Designing a minibinder against CheW

The target was the chemotaxis protein CheW from Pleionea.

Target sequence: MIKSLDNHQYLSFLIEEEEYCVNILTVQEIRGWEKTKPIPNSPSYVKGVVNLRGNVIPIVDLRLRFGVQQQEYTATTVVIYLRVQTSSKQQVIGVVVDAVSEVYTIEPNELKPCPEFIGAVDVQYLDAIAVVNESMVAVINMDKVFDIRELQQLAVA

Starting binder: PLDDMSEEELLELFIELLRMVVEIFKRARANEDDDDDDDDDDDEEELEILEEYMRMLNKFLDRFLNQ

In silico complex, binder last:
Amino acid sequence: MIKSLDNHQYLSFLIEEEEYCVNILTVQEIRGWEKTKPIPNSPSYVKGVVNLRGNVIPIVDLRLRFGVQQQEYTATTVVIYLRVQTSSKQQVIGVVVDAVSEVYTIEPNELKPCPEFIGAVDVQYLDAIAVVNESMVAVINMDKVFDIRELQQLAVA
Amino acid sequence: PLDDMSEEELLELFIELLRMVVEIFKRARANEDDDDDDDDDDDEEELEILEEYMRMLNKFLDRFLNQ
């Protein structure tokens, strides 16, 4: 009870013009794209690693993870650095998105169960949906999107 | 100054900072067709400052969230 920090703010972002979001407490940083150091034999959506303040952070392209066409990486390409939970430890990953959109307040009673189909992201990776300012936004569970154990091994290498 | 802030105050500042960062990226995306050099320089400087504050806030938030 005491350790429950009830935060109702979400950072939203776009993938193929669909709006998705994560709770802001999972967000460590937002940066523009930087050239990565590639990792041999990694999945195509793993673009490599960067050094973020002395920490080796894997960078994954969320568009490629969901089978959406990759656009060229430019100065406006956004990388969201997220705290994700593994079975035993917290890890930071950088996820590339098409754009960041808004910081929304979404009260728990505004979160609804996902329908069977929303868009490019399979509903198995979604926790909820909400309608905010007449726009539909879907809450992604990043722990479900990636094989966190595999990413953790790559960051250590 | 961040040492004196409560968890709620740090969270509110983090939210405000995130909103400012988001607006910088939205402005940059909207201006891709425009060659206005002055706007680009201001956005870069502002983003660097906000990223430094974000780093400092995360350091303090980690003390409260990971206890």

All the structures and binding effects here came from computation, and none was measured.

1. If tested, the binder with Ile15Tyr, Arg19Met and Phe25Asp should come out far behind the starting design, which remained our template, the best so far. No reliable complex could be modelled. In the template's first helix, Ile15 lay against the target's Gln9 and Ile24, Arg19 against its Val103, and Phe25 against its Ile30, Arg31, Gly32 and Val78. Putting a charge into that last, largely nonpolar patch was probably costly, though all three positions changed at once.

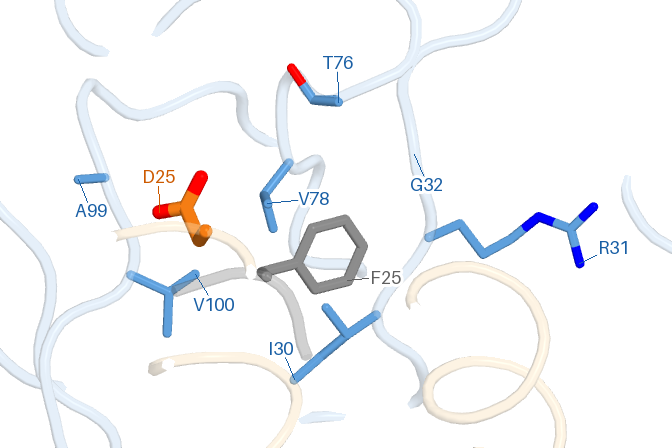
Phe25Asp is shown near the target's Ile30, Val78 and Val100, with the old side chain gray, the new one orange and target residues blue. The close-ups each come from a single predicted structure, whose polar contacts are dashed; the text goes by what most predictions agree on, which may be fewer bonds.

2. The predicted interaction between the target and the Met54Asp, Asn58Tyr variant suffered. In the binder's second helix, Met54 had rested against the target's Glu29, so aspartate set one negative charge beside another. Asn58 had hydrogen-bonded to the target's Arg83 and Gln28 backbone, whereas tyrosine only grazed the target's Arg53. Either change could have hurt.

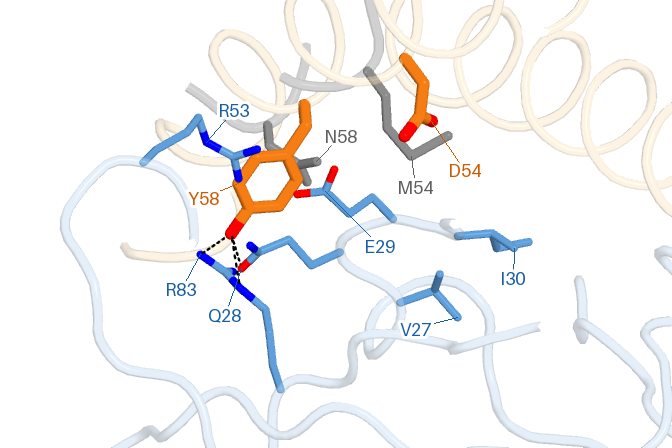
Met54Asp and Asn58Tyr are shown with the target's Gln28, Glu29, Arg53 and Arg83.

3. The computed outcome of Glu7Asn, Glu32Asp and Arg55Pro was a loss of binding. The binder's position 7 gave up a faint contact with the target's Leu5, and the shorter Asp32 lost the hydrogen bond to the target's Thr76. Pro55 removed a like-charge pairing with the target's Arg53, but proline tends to break helices, which may have outweighed that relief.

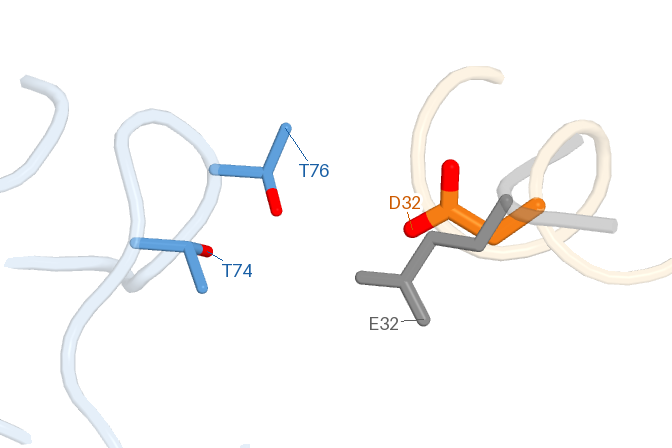
Glu32Asp is shown with the target's Thr74 and Thr76.

4. With Val22Phe, Lys26Thr and Asn58Tyr, the binder was expected to bind much less tightly. Phe22 spread from the target's Val100 onto its Leu11, Ser101 and Glu102, and Tyr58 now hydrogen-bonded to the target's Arg83 and Leu25 backbone. But look at what went with Lys26: a salt bridge to the target's Glu102 and a hydrogen bond to its Ser101 backbone. Threonine replaced neither, plausibly a major cost.

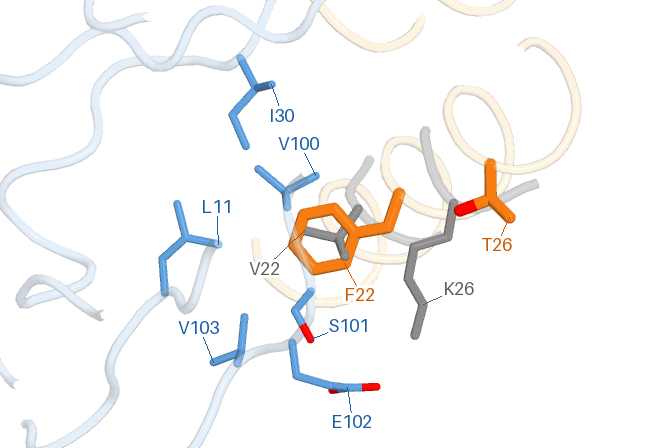
Val22Phe and Lys26Thr are shown with the target's Leu11, Val100, Ser101 and Glu102.

5. Now, when it came to Asp41Ala and Glu51Gln, predicted binding got better, and this variant became the template. The binder's Glu51 had sat close to the target's Glu29, acid beside acid. Glutamine kept the size, dropped the charge and hydrogen-bonded to the target's Ile30 backbone. That was the likelier explanation, since position 41 had no stable target contact either way, although alanine may have steadied its helix.

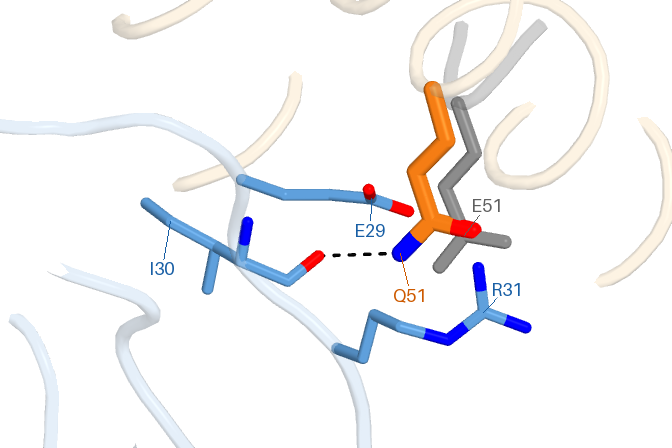
Glu51Gln is shown with the target's Glu29, Ile30 and Arg31.

6. If tested, Val22Ile with Leu61Ala should fall behind the new template. Ile22 kept the target's Val100 and added its Leu11 and Glu102, while the binder's Phe14 and Phe25 lost the target's Ile24 and Val100, respectively. Position 61 had no lasting target contact before or after, but shrinking a leucine might have loosened the binder's own core.

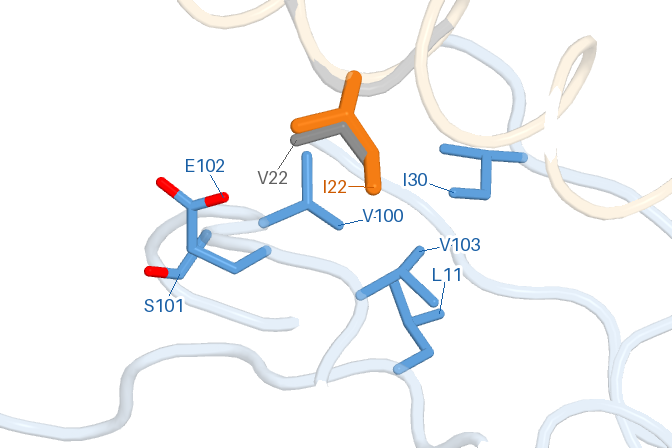
Val22Ile is shown with the target's Leu11, Val100 and Glu102.

7. The modelled interaction between the target and the Glu7Asp, Ile15Leu, Leu18Ala variant weakened. All three positions kept their target partners: Leu5 for Asp7, Gln9 and Ile24 for Leu15, and Ile24 for Ala18. Still, alanine presumably buried less of that nonpolar surface than leucine had. Over on the second helix, the binder's Asn58 also lost its bond to the target's Gln28 backbone.

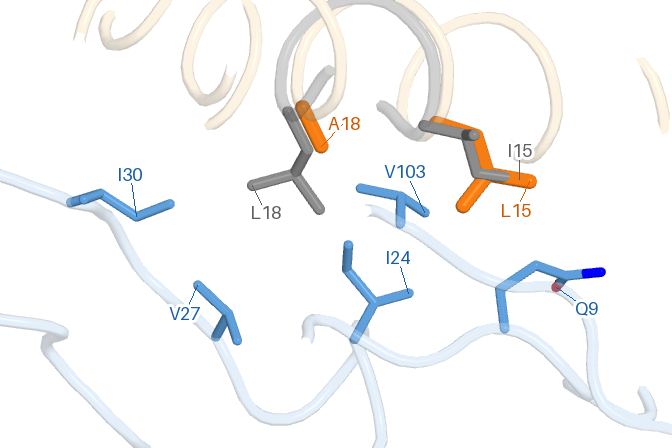
Ile15Leu and Leu18Ala are shown with the target's Gln9 and Ile24.

8. The predicted outcome of Phe14Val, Asn58Ser and Asp62Gln was a loss of binding. Val14 no longer reached the target's Ile24. The shorter Ser58 lost both of asparagine's hydrogen bonds, and neutral Gln62 could not keep the salt bridge to the target's Arg83. A new salt bridge between the binder's Glu48 and the target's Arg31 apparently did not make up the difference.

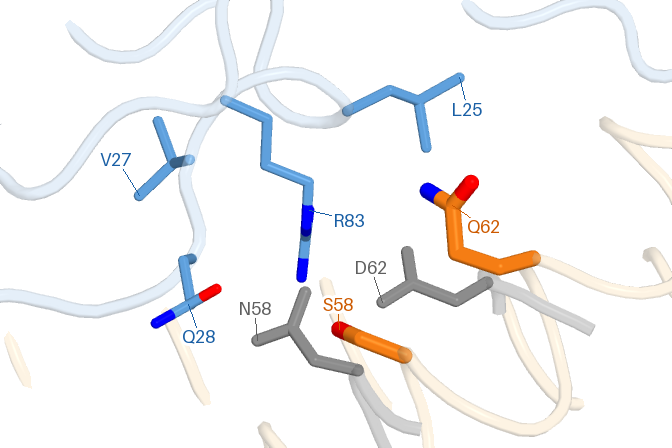
Asn58Ser and Asp62Gln are shown with the target's Gln28 and Arg83.

9. With Ala28Leu and Leu65Glu, the binder was expected to hold on less tightly. Leu28 made fuller contact with the target's Thr76, while Glu65 gave up leucine's glancing contacts with the target's Ile2 and Lys3. Such small changes explained little, though a charge may have fitted poorly where the binder had a nonpolar side chain.

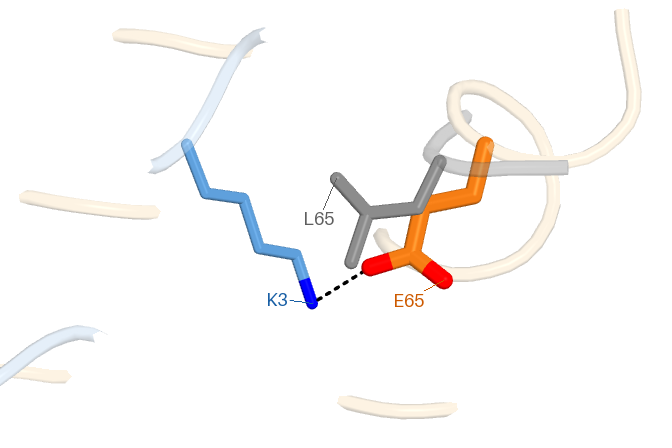
Leu65Glu is shown near the target's Lys3, with the old binder laid onto the new pose.

10. When it came to Gln51Tyr, Arg55Trp and Gln67Val, computed binding got worse. Tyr51 kept the bond to the target's Ile30 backbone and added contacts with its Arg31 and Arg53. Trp55 stayed against that same Arg53 without the like charge, and Val67 lost only faint contacts at the target's N-terminus. The binder's Phe25 did lose the target's Val100, but the contacts gave no clear explanation.

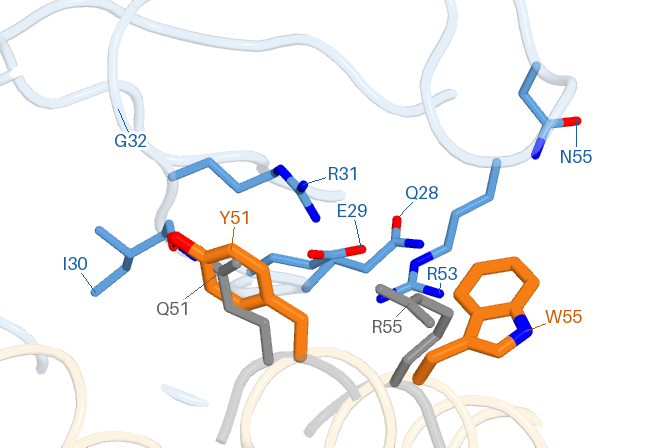
Gln51Tyr and Arg55Trp are shown with the target's Ile30, Arg31 and Arg53.

11. If tested, the variant with Leu18Ile, Phe25Asn and Asp62His should trail the template by a wide margin. Ile18 added the target's Val103, but His62 lost the salt bridge to its Arg83. Asn25 bonded to the target's Thr76 backbone and kept its Val100, yet gave up most of the patch the ring had covered. The binder settled differently, and Gln51 lost its backbone bond. As with aspartate, a small polar residue seemed a poor substitute for Phe25.

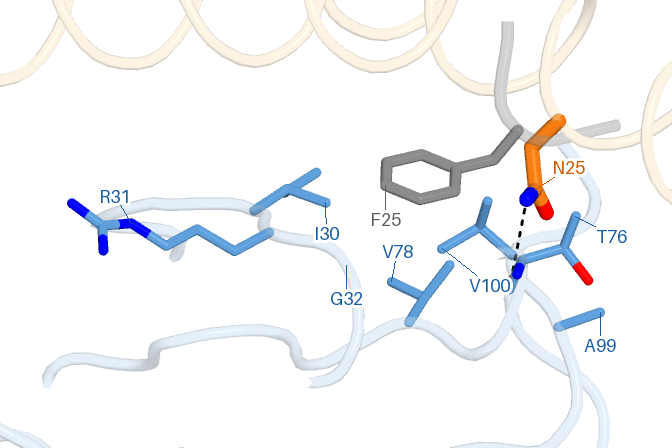
Phe25Asn is shown with the target's Ile30, Thr76, Val78 and Val100.

12. The predicted interaction between the target and the Glu7Asp, Arg19Gln, Arg55Lys variant suffered badly, conservative as those replacements looked. Asp7 slipped off the target's Leu5, Gln19 stayed on its Val103, and Lys55 left its Arg53. The whole binder moved, and its Gln51 and Asn58 lost their bonds to the target's backbone at Ile30 and Gln28. That probably mattered, but we could not tell which replacement caused it.

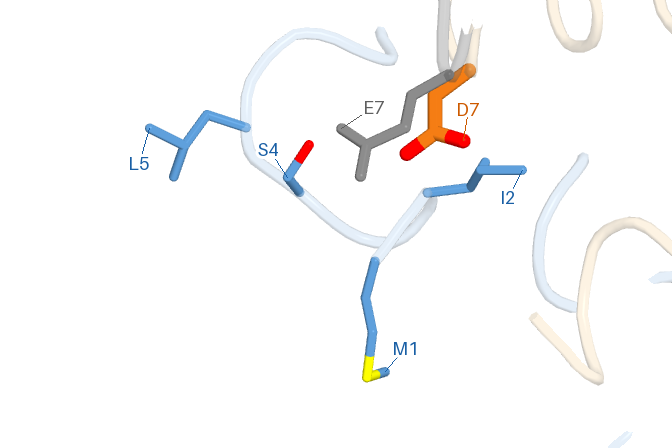
Glu7Asp is shown with the target's Met1, Ile2 and Leu5.

13. The modelled outcome of Ile15Val, Asp62Met and Gln67Asn was weaker binding. Val15 kept the target's Gln9 but lost its Ile24, while Asn67 changed little at the binder's tip. Met62 could not form the salt bridge to the target's Arg83, and the binder's Asn58 again lost its backbone bond. Three variants without Asp62 had now fallen behind, suggesting that its charge was useful, though it was never replaced alone.

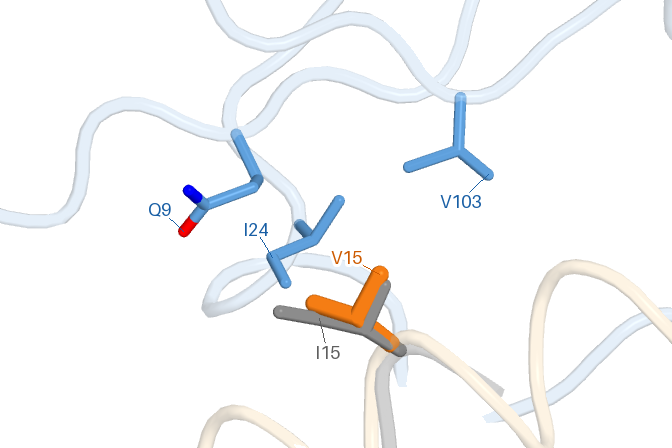
Ile15Val is shown with the target's Gln9, Ile24 and Val103.

14. With Arg29Lys, Glu32Trp and Phe64Leu, the binder was expected to bind less tightly. Lys29 still lay against the target's Ala99, and Leu64 met its Ile2. Trp32 covered the target's loop from Thr74 to Thr76 but gave up the hydrogen bond to Thr76. Perhaps a bulky ring suited that polar loop poorly, though the contacts left the cause open.

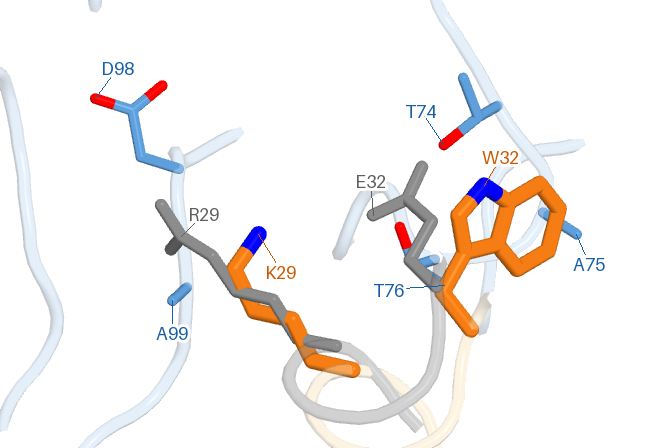
Glu32Trp and Arg29Lys are shown with the target's Thr74, Ala75, Thr76 and Ala99.

15. As for Glu32Asn, Met54Ile and Asn58Tyr, predicted binding got worse. Asn32 lost the hydrogen bond to the target's Thr76, and Ile54 merely brushed its Gln28. Tyr58 kept a bond to the target's Arg83 but not to its Gln28 backbone. In all three of its appearances, tyrosine had missed that backbone bond, which hinted that the compact amide fitted better.

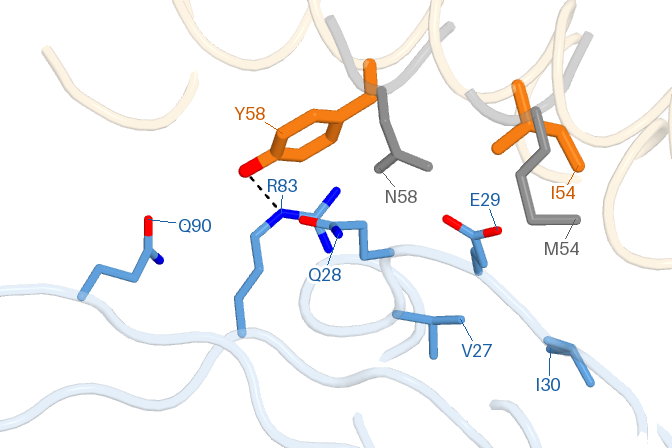
Asn58Tyr and Met54Ile are shown with the target's Gln28, Glu29 and Arg83.

16. If tested, the variant with Ile15Thr, Val22Ile and Met54Tyr should come out ahead, and it became the template. Thr15 moved from the target's Gln9 and Ile24 to its Val103, and Ile22 reached beyond the target's Val100 to its Leu11, Ser101 and Glu102. Where Met54 had only skimmed the surface, tyrosine lay against the target's Ile30 and Arg31.
The binder repositioned, its Phe25 leaving those two residues and gaining the target's Ala99, and its Arg29 bonding to the target's Thr76 backbone. The two aromatic rings seemed to share out the surface. Remember that Val22Ile had also appeared in a weaker variant, so the credit went to the combination.

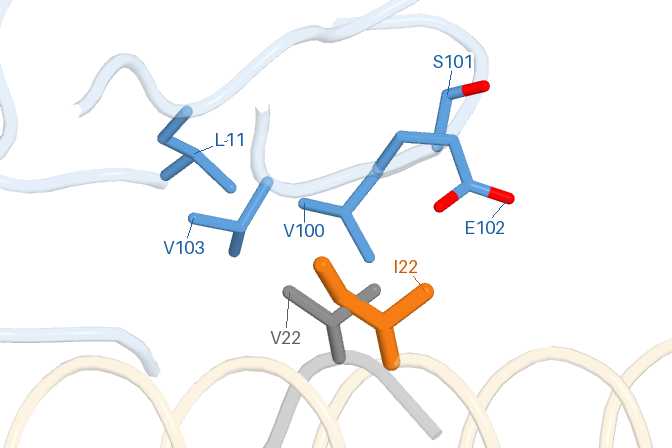
Val22Ile is shown with the target's Leu11, Val100, Ser101 and Glu102.

17. The computed interaction between the target and the Arg55Gly, Leu65Glu variant suffered heavily. Leu65 had rested against the target's Arg83, and glutamate made a salt bridge there, plus a hydrogen bond to the target's Gln90. Yet the binder shifted, its Leu18, Ile22 and Phe25 losing the target's Val103, Ser101 and Ala99, respectively. Arg55 had no firm target contact in this template, so any harm from glycine may have come through a floppier helix.

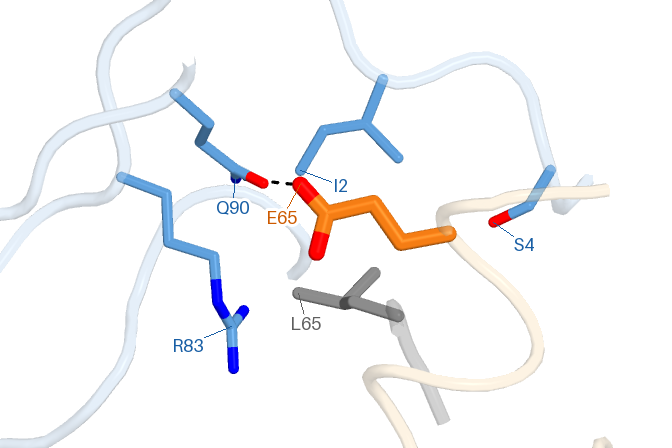
Leu65Glu is shown with the target's Ile2, Arg83 and Gln90, with the old binder laid onto the new pose.

18. The predicted outcome of Glu32Tyr, Leu61Val and Gln67Met was a large loss of binding. Tyr32 lost glutamate's hydrogen bonds to the target's Thr74 and Thr76, Val61 had only a marginal contact, and Met67 picked up the target's Ile2. The binder again sat differently, with its Phe25 off the target's Ala99 and Val100. A bulky residue at 32, or a smaller one at 61, might have unsettled it.

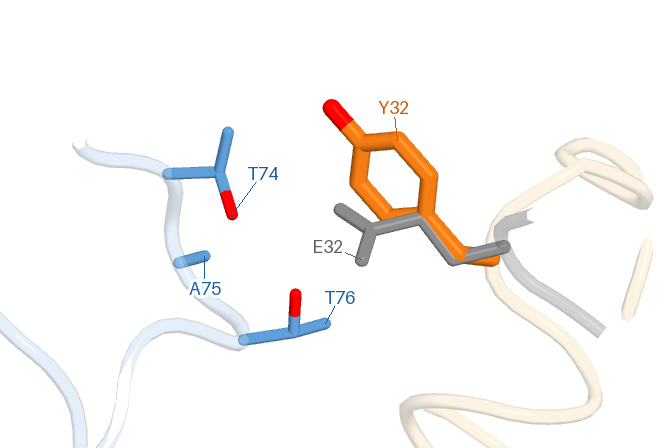
Glu32Tyr is shown with the target's Thr74, Ala75 and Thr76.

19. With Glu32Ala, Met56Ala and Leu61Ile, the binder was expected to bind about as tightly, and we kept the template. Ala32 lost the same two hydrogen bonds, and position 56 had no stable target contact either way. Ile61 settled against the target's Gln28, and the binder's Leu11 and Phe25 gained contacts. So the bonds from Glu32 were either dispensable or offset by those gains.

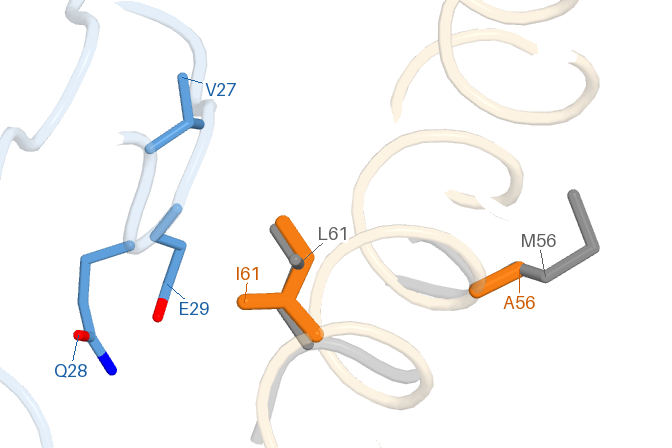
Leu61Ile and Met56Ala are shown with the target's Val27, Gln28 and Glu29.

The best design overall was variant 16, which carried Asp41Ala, Glu51Gln, Ile15Thr, Val22Ile and Met54Tyr. It had a confidently modelled interface and was predicted to bind better than the starting design.

Final binder: PLDDMSEEELLELFTELLRMVIEIFKRARANEDDDDDDDDADDEEELEILQEYYRMLNKFLDRFLNQ

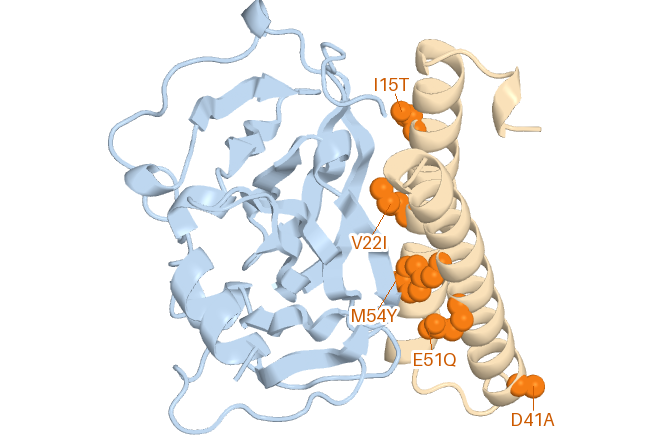
The whole final complex is shown with the target pale blue, the binder pale orange and the side chains that differ from the start as orange spheres.

So what did this target want? On the first helix, the predictions favored a nonpolar stripe: Phe14 and Leu18 on the target's Ile24, Ile22 on its Leu11 and Val100, and the ring of Phe25 on its Val78, Ala99 and Val100. Alongside, they favored long, basic side chains that could reach exposed backbone: Arg19 to the target's Val103, Arg29 to its Thr76 and Asp98, and Lys26 to its Ser101, with a salt bridge to its Glu102.

On the second helix, they favored neutral Gln51 and an aromatic Tyr54 over the target's Ile30 and Arg31. They also favored a compact amide at 58 and an acid at 62, which in the final model paired with the target's Ile30 backbone and Arg53, respectively.

The predictions argued against acids facing the target's Glu29, small polar residues at binder position 25, bulky rings at 32, proline or glycine within the second helix, and shrinking or charging its leucines at 61 and 65. Because replacements always came in groups, these preferences remained inferences, and extra contacts often failed to bring a predicted gain when established ones were lost.